# Redesigning an antibody Fv against an EthD family reductase

The target is an EthD family reductase from Actinomycetes: MAASARLIVMWSTPRDQAEFDRHYQEVHIPLARKVPGLRRYTLSKNILQVHGGEPLYLVAELDFDDTSALRKAFDMPEGKALTADTDVLAKNAEVRITVYELDDMLNDSGRA

The starting Fv, with its heavy chain (HC) and light chain (LC) each numbered sequentially: VH: EVQLQESGPGLVQPSQSLSITCTVSGFPLEDYEFHWVRQSPGKGLEWLGVIQLFGYLRYNAAFISRLSISKDNSKSQVFFKMNSLQTNDTAIYFCVRRDSQKPNEAYWGQGTLVTVSA VL: DVLMTQTPLSLPVSLGDQASISCRSSQTLLDSNGNTNLEWYLQKPGQSPKLLIYKVSNRFSGVPDRFSGSGSGTDFTLKISRVEAADLGVYYCFQRSSNTSTFGGGTKLEIK

Structure prediction before any mutation:
């Protein structure tokens, strides 16, 4: 069953890129991997800005079965630890965070 | 109906910690952001911080070292804690509900007076 | 942090006068999406602040059209075309950015 809820985290260029990268790798990723119910966790590589907007430095996507699973995960100690660490990173870089449900526009044969 | 009610200690001694609970009703807590604002005679309104959806936090830089905000969605409560109070922290403290999707909405509690006095 | 400077601090008027209140920010409030989240509040004694204007110039529901907001960038104005007794109190401008939020120092609208 495909995950139907996504948290997307969009980071602008950090003020101190070396420290941001070090903290992300050494602290943030390990915390994110502990989040319960997480079905998929990806970080962007080689971002190309095609059109408009401010440049993005890093995009993280965290997928859950549904919005209920996502909300439950962030009420747990592991989810709270992740949001606390996101606030630490946010001192170094601007961040936009959005949650949305997924509607698979290629796989709606049958009952969808 | 949307309601927010702050509950605090009233009187606090210097150097002590302040804890205020905002109890909400008429809506699901988890869908909204909650800002904390205080009002004092000398400084008017001051924004202190916000707890956003999923527990993301922002704090006023002047308060970040002694302020923590949290929530419990199952109790419909938002919590405010500030350490190391001094007499100039005497103020009315408000919780405020905002909707990140509706810029034209702000619901304020009645506020709770906190007096810091020896 | 964004500083918000309101002038005047006290504005004595006669009923029926026009009133004008200025708010200046220490940096542009125009965000990367083209939005300016600048608000105006009125607080009467013993009451919580009430929203009058959002996004610079949009009146909140039920706010009379004698209230108008204008401005851009760093300079903003609230005008009241004909002051009524119900308009007396303290007016605050307020900016909401992606990082922090800031109130102006307030302007007391009072009878001469």
């Amino acid at each position: 069953m495909a995950a139907s809820a996504r948290l997307i985290v969009m980071w602008s260029t950090p003020r101190d890129q070396a420290e941001f990268d070090r903290h992300y790798q050494e602290v943030h990723i390990p915390l994110a991997r502990k989040v319960p119910g997480l079905r998929r966790y990806t970080l962007s590589k080689n971002i190309l800005q095609v059109h408009g907007g401010e440049p993005l430095y890093l995009v993280a996507e965290l997928d859950f079965d549904d919005t209920s699973a996502l909300r439950k995960a962030f009420d747990m100690p592991e989810g709270k630890a992740l949001t606390a660490d996101t606030d630490v990173l946010a001192k170094n870089a601007e961040v936009r965070i959005t949650v949305y449900e997924l509607d698979d526009m290629l796989n709606d044969s049958g009952r969808a | 109906e949307v309601q927010l009610q702050e509950s605090g200690p009233g009187l606090v001694q210097p150097s002590q910690s302040l804890s205020i609970t905002c109890t909400v009703s008429g809506f699901p807590l988890e869908d909204y952001e909650f800002h904390w604002v205080r009002q004092s005679p000398g400084k008017g309104l001051e924004w202190l911080g916000v707890i956003q959806l999923f527990g993301y936090l922002r704090y006023n830089a002047a308060f970040i070292s002694r302020l923590s905000i949290s929530k419990d969605n199952s109790k419909s409560q938002v919590f405010f804690k500030m350490n190391s109070l001094q007499t100039n922290d005497t103020a009315i403290y408000f919780c405020v509900r905002r909707d990140s999707q509706k810029p034209n909405e702000a619901y304020w509690g009645q506020g709770t007076l906190v007096t810091v006095s020896a | 942090d964004v500083l918000m400077t309101q002038t005047p601090l006290s504005l004595p008027v006669s009923l029926g006068d026009q009133a004008s209140i200025s708010c200046r920010s220490s940096q542009t409030l125009l965000d990367s999406n083209g939005n300016t989240n600048l608000e105006w509040y009125l607080q009467k004694p013993g009451q919580s602040p009430k929203l009058l204007i959002y996004k610079v110039s949009n009146r909140f529901s039920g706010v009379p059209d004698r209230f108008s907001g204008s401005g851009s960038g760093t300079d903003f104005t609230l005008k009241i075309s004909r002051v009524e007794a119900a308009d007396l109190g303290v007016y605050y401008c307020f900016q909401r950015s992606s990082n922090t939020s800031t109130f102006g120092g307030g302007t007391k609208l009072e009878i001469k």

Every structure and binding outcome here is a computed prediction, not a laboratory measurement.

## 1. HC arginine 58 to glutamate

When HC arginine 58 to glutamate is modeled, the complex is destabilized. In the parent sequence, meaning the best design so far, this CDR-H2 arginine only grazes target Ala90 and Val95. With glutamate, the antibody has no reliable placement. Such light contacts do not explain the loss, though a negative charge may be unwelcome here. Arginine stays.

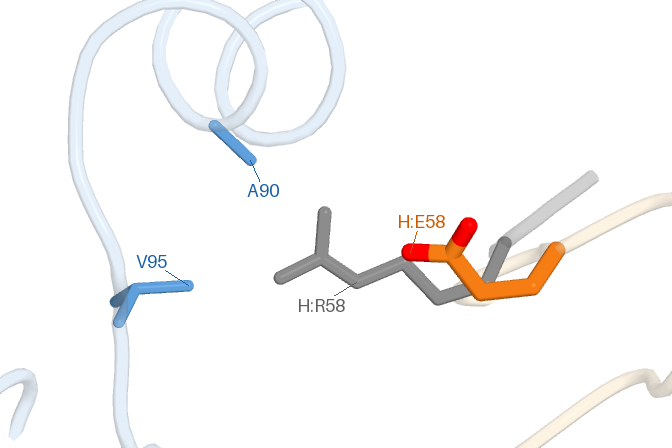
HC arginine 58 to glutamate, with the old side chain in gray, the new one in orange, and target Ala90 and Val95 in blue. These views use one predicted model apiece and draw its polar contacts as dashes; some don't hold up in repeat predictions, and the text doesn't count them.

## 2. HC phenylalanine 54 to serine

Change HC phenylalanine 54 to serine, and the antibody is predicted to bind less strongly. The parent's CDR-H2 ring rests against target Leu70, Arg71, Phe74 and Val99, while the variant finds no convincing binding position. Small, polar serine probably cannot cover this largely hydrophobic patch, and the change is dropped.

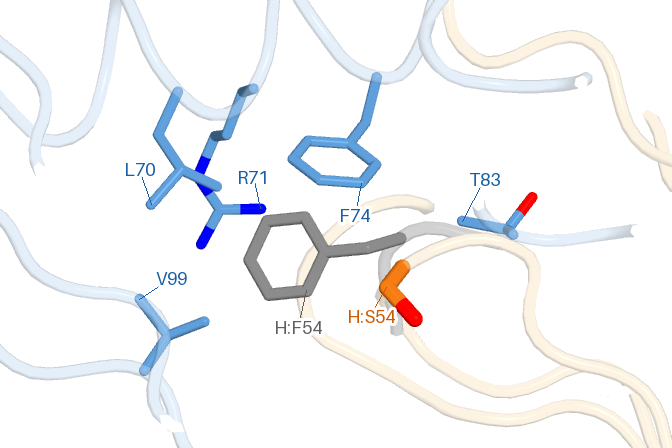
HC phenylalanine 54 to serine, overlaid on the parent's pose beside target Leu70, Arg71, Phe74 and Val99.

## 3. LC serine 32 to asparagine

With LC serine 32 changed to asparagine, binding is expected to stay about level with the parent sequence. This CDR-L1 serine has no consistent partner, whereas asparagine hydrogen bonds to target Ser12 and leans on Glu54. Meanwhile, LC Asn99 trades its hydrogen bond to target Glu94 for backbone-mediated bonds with Ala90 and Glu94. The rearrangement brings no clear benefit, so serine stays.

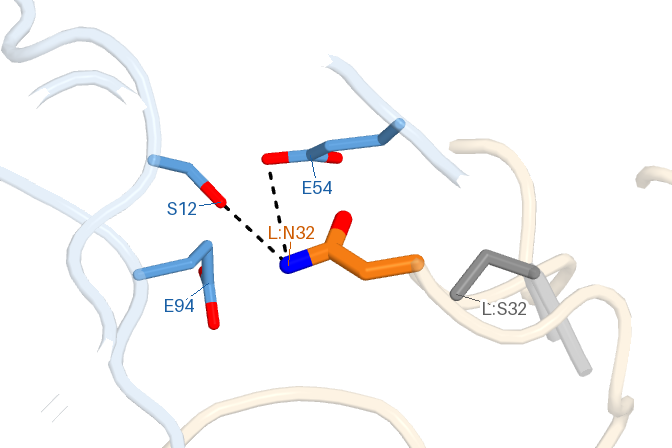
LC serine 32 to asparagine, with target Ser12, Glu54 and Glu94.

## 4. Changes at HC 56, LC 32 and LC 33

Modeling HC tyrosine 56 to leucine, LC serine 32 to tyrosine and LC asparagine 33 to tryptophan leaves the complex about as stable as before. In CDR-H2, Tyr56 touches target Thr83, Thr86 and Ile97, but leucine retains only Thr83.

The light chain, previously just brushing target Arg96 through LC Asn33, gains ground. LC Tyr32 lies against target Ser12, Glu54 and Glu94, with backbone-mediated hydrogen bonds to Pro55 and Glu94. LC Trp33 reaches target Met10, Leu56, Val95 and Arg96. However, the antibody shifts, and LC Asn99 loses its bond to target Glu94. Gains and losses may cancel, and none of the changes is kept.

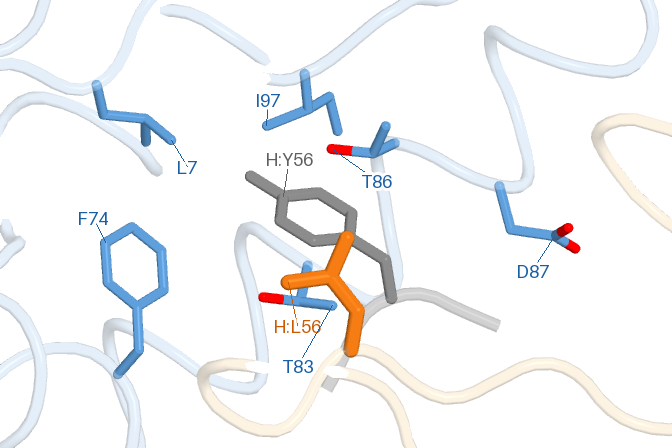
HC tyrosine 56 to leucine, with target Leu7, Phe74, Thr83, Thr86 and Ile97.

## 5. HC tyrosine 56 to phenylalanine

If HC tyrosine 56 is changed to phenylalanine, the antibody is predicted to bind far more strongly. The ring keeps its contacts with target Thr83, Thr86 and Ile97 and adds Leu7. Only a hydroxyl has been removed, which suggests that burying a polar group here is costly.

Nearby, the backbones of HC Gly55 and Tyr59 gain hydrogen bonds to target Thr83 and Lys91, respectively. HC Leu57 exchanges its backbone bond to target Asp87 for packing against Ala84, and LC Asn99 loses its bond to target Glu94. This variant becomes the parent sequence.

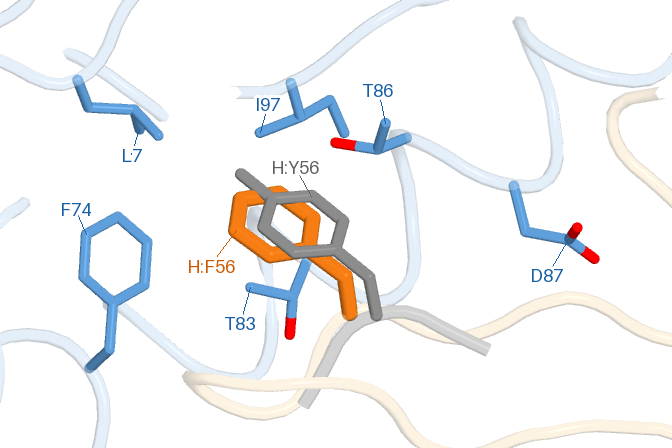
HC tyrosine 56 to phenylalanine, with target Leu7, Phe74, Thr83, Thr86 and Ile97.

## 6. Changes at HC 54, HC 56 and LC 98

Once HC phenylalanine 54 to isoleucine, HC phenylalanine 56 to arginine and LC serine 98 to lysine are combined, binding is expected to fall sharply. In the parent, the rings cover a surface including target Leu7, Leu70, Phe74 and Ile97, while Ser98 in CDR-L3 hydrogen bonds to target Glu94. The variant has no dependable pose. Putting a charge among hydrophobic residues is a plausible cause, but the changes cannot be judged separately. All are discarded.

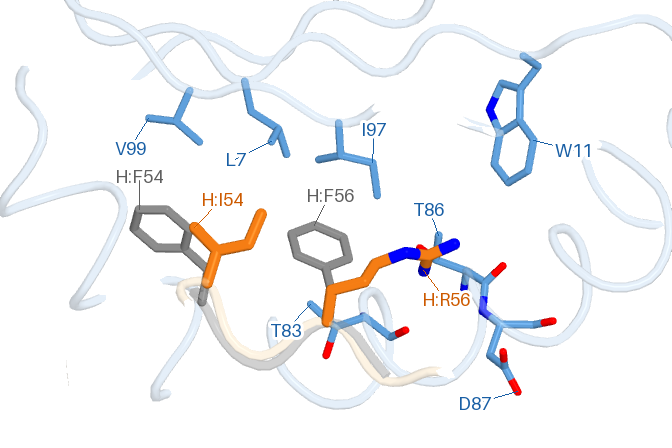
HC phenylalanine 54 to isoleucine and phenylalanine 56 to arginine, overlaid on the parent's pose near target Leu7, Trp11, Thr83, Ile97 and Val99.

## 7. Changes at HC 30, HC 54 and HC 58

When HC glutamate 30 to leucine, phenylalanine 54 to tyrosine and arginine 58 to tyrosine are modeled together, the complex is greatly destabilized. In the parent, Glu30 in CDR-H1 skims target Arg71, HC Phe54 occupies its hydrophobic patch, and HC Arg58 rests on target Ala90. The variant cannot be placed with confidence. The new hydroxyls may suit these surfaces poorly, although no single change can take the blame. The parent sequence stands.

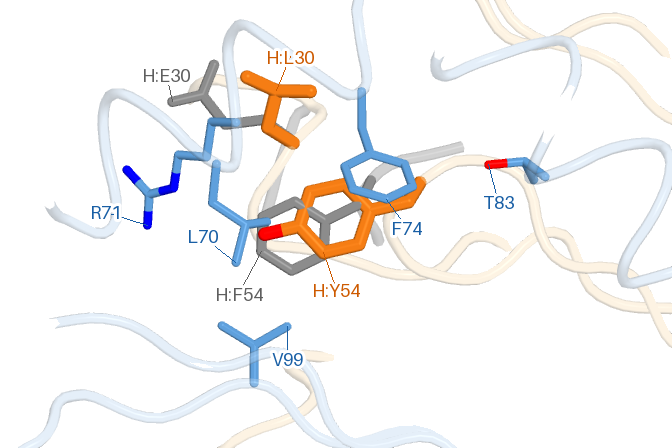
HC phenylalanine 54 to tyrosine and glutamate 30 to leucine, with target Leu70, Arg71, Phe74 and Val99.

## 8. LC serine 32 to asparagine, alongside HC Phe56

Change LC serine 32 to asparagine in the current parent, and it is predicted to bind about as strongly. Serine now sits at the fringe of target Gly53, Glu54 and Arg96. Asparagine again hydrogen bonds to target Ser12, while HC Phe54 loses touch with target Phe74. An added hydrogen bond need not improve an interface, and serine remains.

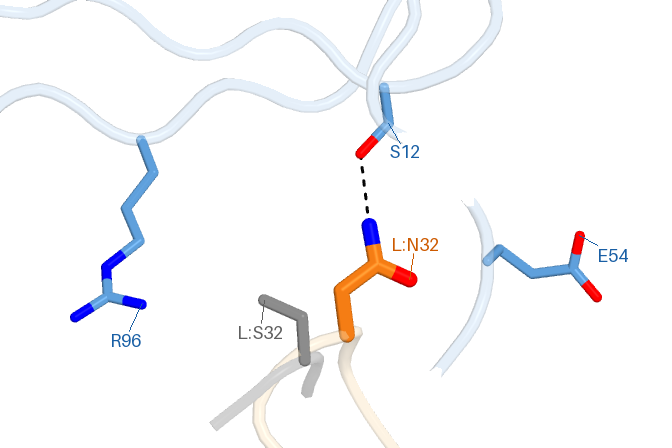
LC serine 32 to asparagine, with target Ser12, Glu54 and Arg96.

## 9. HC leucine 57 to phenylalanine

With HC leucine 57 changed to phenylalanine, binding is expected to increase. The CDR-H2 leucine touches only target Ala84, whereas the ring spans Thr83, Ala84 and Asp87 along a helix. HC Phe54 gains target Thr67 but loses Phe74, and HC Gly55 gives up its backbone bond to target Thr83. Broader coverage of the helix appears to outweigh those losses, and the change is carried forward.

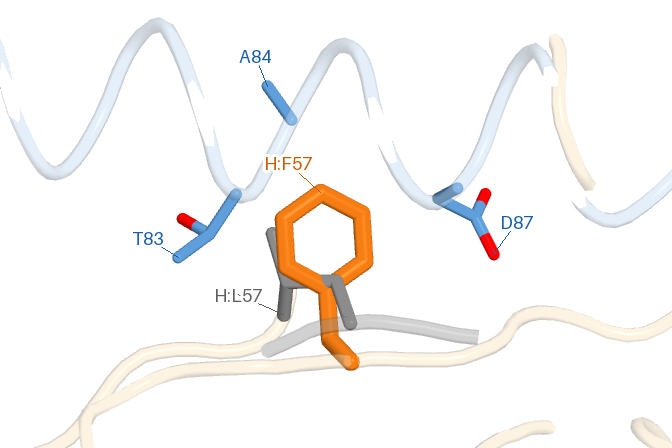
HC leucine 57 to phenylalanine, with target Thr83, Ala84 and Asp87.

## 10. Changes at HC 58, LC 31 and LC 33

When HC arginine 58 to phenylalanine, LC aspartate 31 to asparagine and LC asparagine 33 to aspartate are modeled, the complex is greatly stabilized. HC Phe58 keeps arginine's contact with target Ala90 and extends to Asp87 and Val95. LC residue 31 has no lasting contact in either form. LC Asp33 still lies against target Arg96 but lacks asparagine's hydrogen bond to it, and LC Gln27 gains a bond to target Glu94.

Both the ring's wider packing and a negative charge beside target Arg96 could help, but neither is tested alone. All three changes enter the parent sequence.

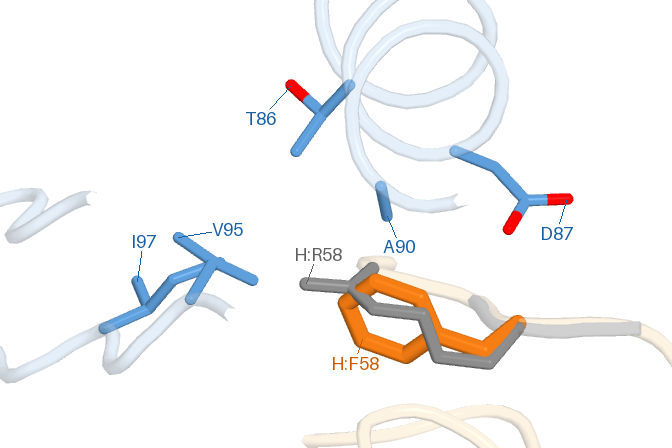
HC arginine 58 to phenylalanine, with target Thr86, Asp87, Ala90, Val95 and Ile97.

## 11. HC phenylalanine 56 to methionine

If HC phenylalanine 56 is changed to methionine, predicted binding is about as strong. The ring contacts target Leu7, Phe74, Thr83, Thr86 and Ile97, of which methionine keeps Leu7 and Phe74. Target Asp87 loses HC Phe57 but meets HC Ile64 in the framework. A nonpolar side chain that reaches target Leu7 may be what matters, since neither tyrosine nor leucine packs there. Phenylalanine is retained.

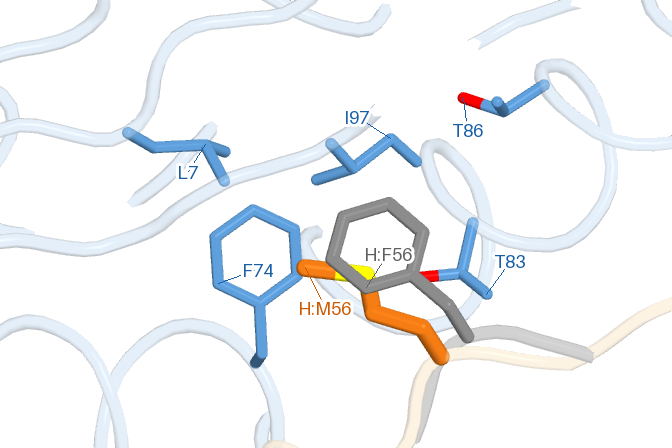
HC phenylalanine 56 to methionine, with target Leu7, Phe74, Thr83, Thr86 and Ile97.

## 12. HC phenylalanine 57 to arginine

Once HC phenylalanine 57 is changed to arginine, binding is expected to decrease. Packing against target Ala84 and Asp87 gives way to hydrogen bonds with Thr83 and the Lys80 backbone. LC Gln27 also loses its bond to target Glu94, and LC Ser32 its contact with target Glu54. The new polar bonds seem a poor exchange, so the ring stays.

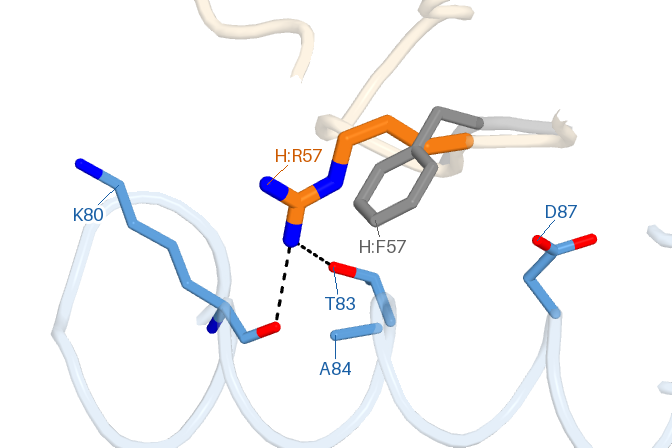
HC phenylalanine 57 to arginine, with target Lys80, Thr83, Ala84 and Asp87.

## 13. HC phenylalanine 57 to aspartate

Modeling HC phenylalanine 57 to aspartate gives a less stable complex. Where the ring lies against target Ala84 and Asp87, aspartate hardly reaches them or Thr83. It is probably too short, and target Asp87 may repel its charge. The change is dropped.

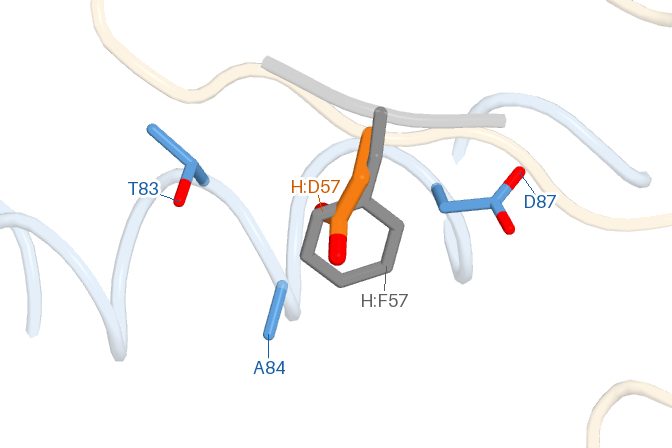
HC phenylalanine 57 to aspartate, with target Thr83, Ala84 and Asp87.

## 14. LC asparagine 99 to tryptophan

Change LC asparagine 99 to tryptophan, and the antibody is predicted to bind far less strongly. This CDR-L3 asparagine hydrogen bonds to the backbone of target Ala90, Ala93 and Val95, nestles against Ala90 and Glu94, and bonds to Glu94 through its own backbone. Tryptophan keeps only the Ala90 packing, and HC Phe54 loses target Thr67. The bulky indole presumably cannot reproduce the small amide's bonding geometry. Asparagine stays.

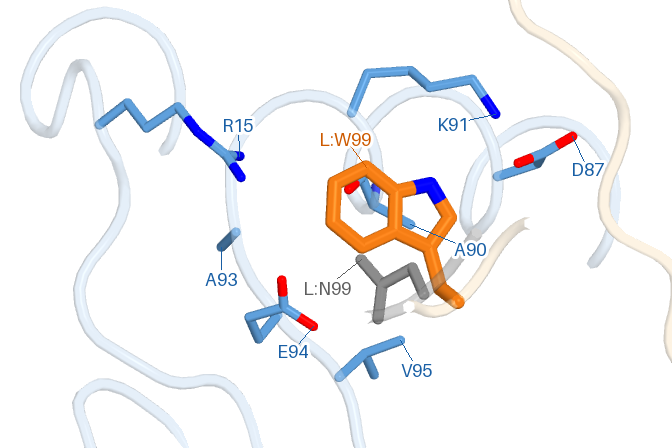
LC asparagine 99 to tryptophan, with target Ala90, Lys91, Ala93, Glu94 and Val95.

## The resulting design

Variant 10 is the best overall, with a confidently modeled interface and far better predicted binding than the start. It carries HC Phe56, Phe57 and Phe58, plus LC Asn31 and Asp33.

Its sequence is: VH: EVQLQESGPGLVQPSQSLSITCTVSGFPLEDYEFHWVRQSPGKGLEWLGVIQLFGFFFYNAAFISRLSISKDNSKSQVFFKMNSLQTNDTAIYFCVRRDSQKPNEAYWGQGTLVTVSA VL: DVLMTQTPLSLPVSLGDQASISCRSSQTLLNSDGNTNLEWYLQKPGQSPKLLIYKVSNRFSGVPDRFSGSGSGTDFTLKISRVEAADLGVYYCFQRSSNTSTFGGGTKLEIK

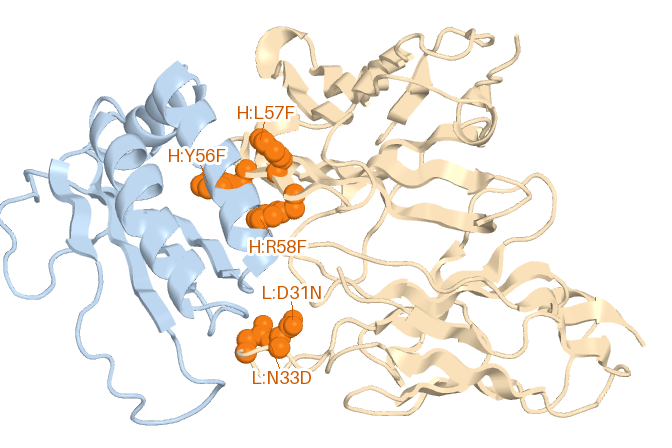
The whole final complex, with the target in pale blue, the antibody in pale orange and side chains that differ from the start as orange spheres.

## What this target wants from a binder

The predictions favor a hydrophobic CDR-H2. HC 54 suits phenylalanine, against target Leu70, Arg71 and Val99. HC 56 suits phenylalanine or methionine, reaching target Leu7 and Phe74. Phenylalanine at HC 57 covers target Ala84 and Asp87, and another at HC 58 extends to target Ala90 and Val95, though its support comes from a combined change.

On the light chain, they favor compact polar groups: LC Asn99 against the target backbone from Ala90 to Val95, with LC Gln27 and Ser98 bonding to target Glu94. Extra contacts from LC 32 bring no clear predicted gain.

The predictions argue against serine at HC 54, the tyrosine hydroxyl at HC 56, either charge at HC 57, glutamate at HC 58 and tryptophan's bulk at LC 99.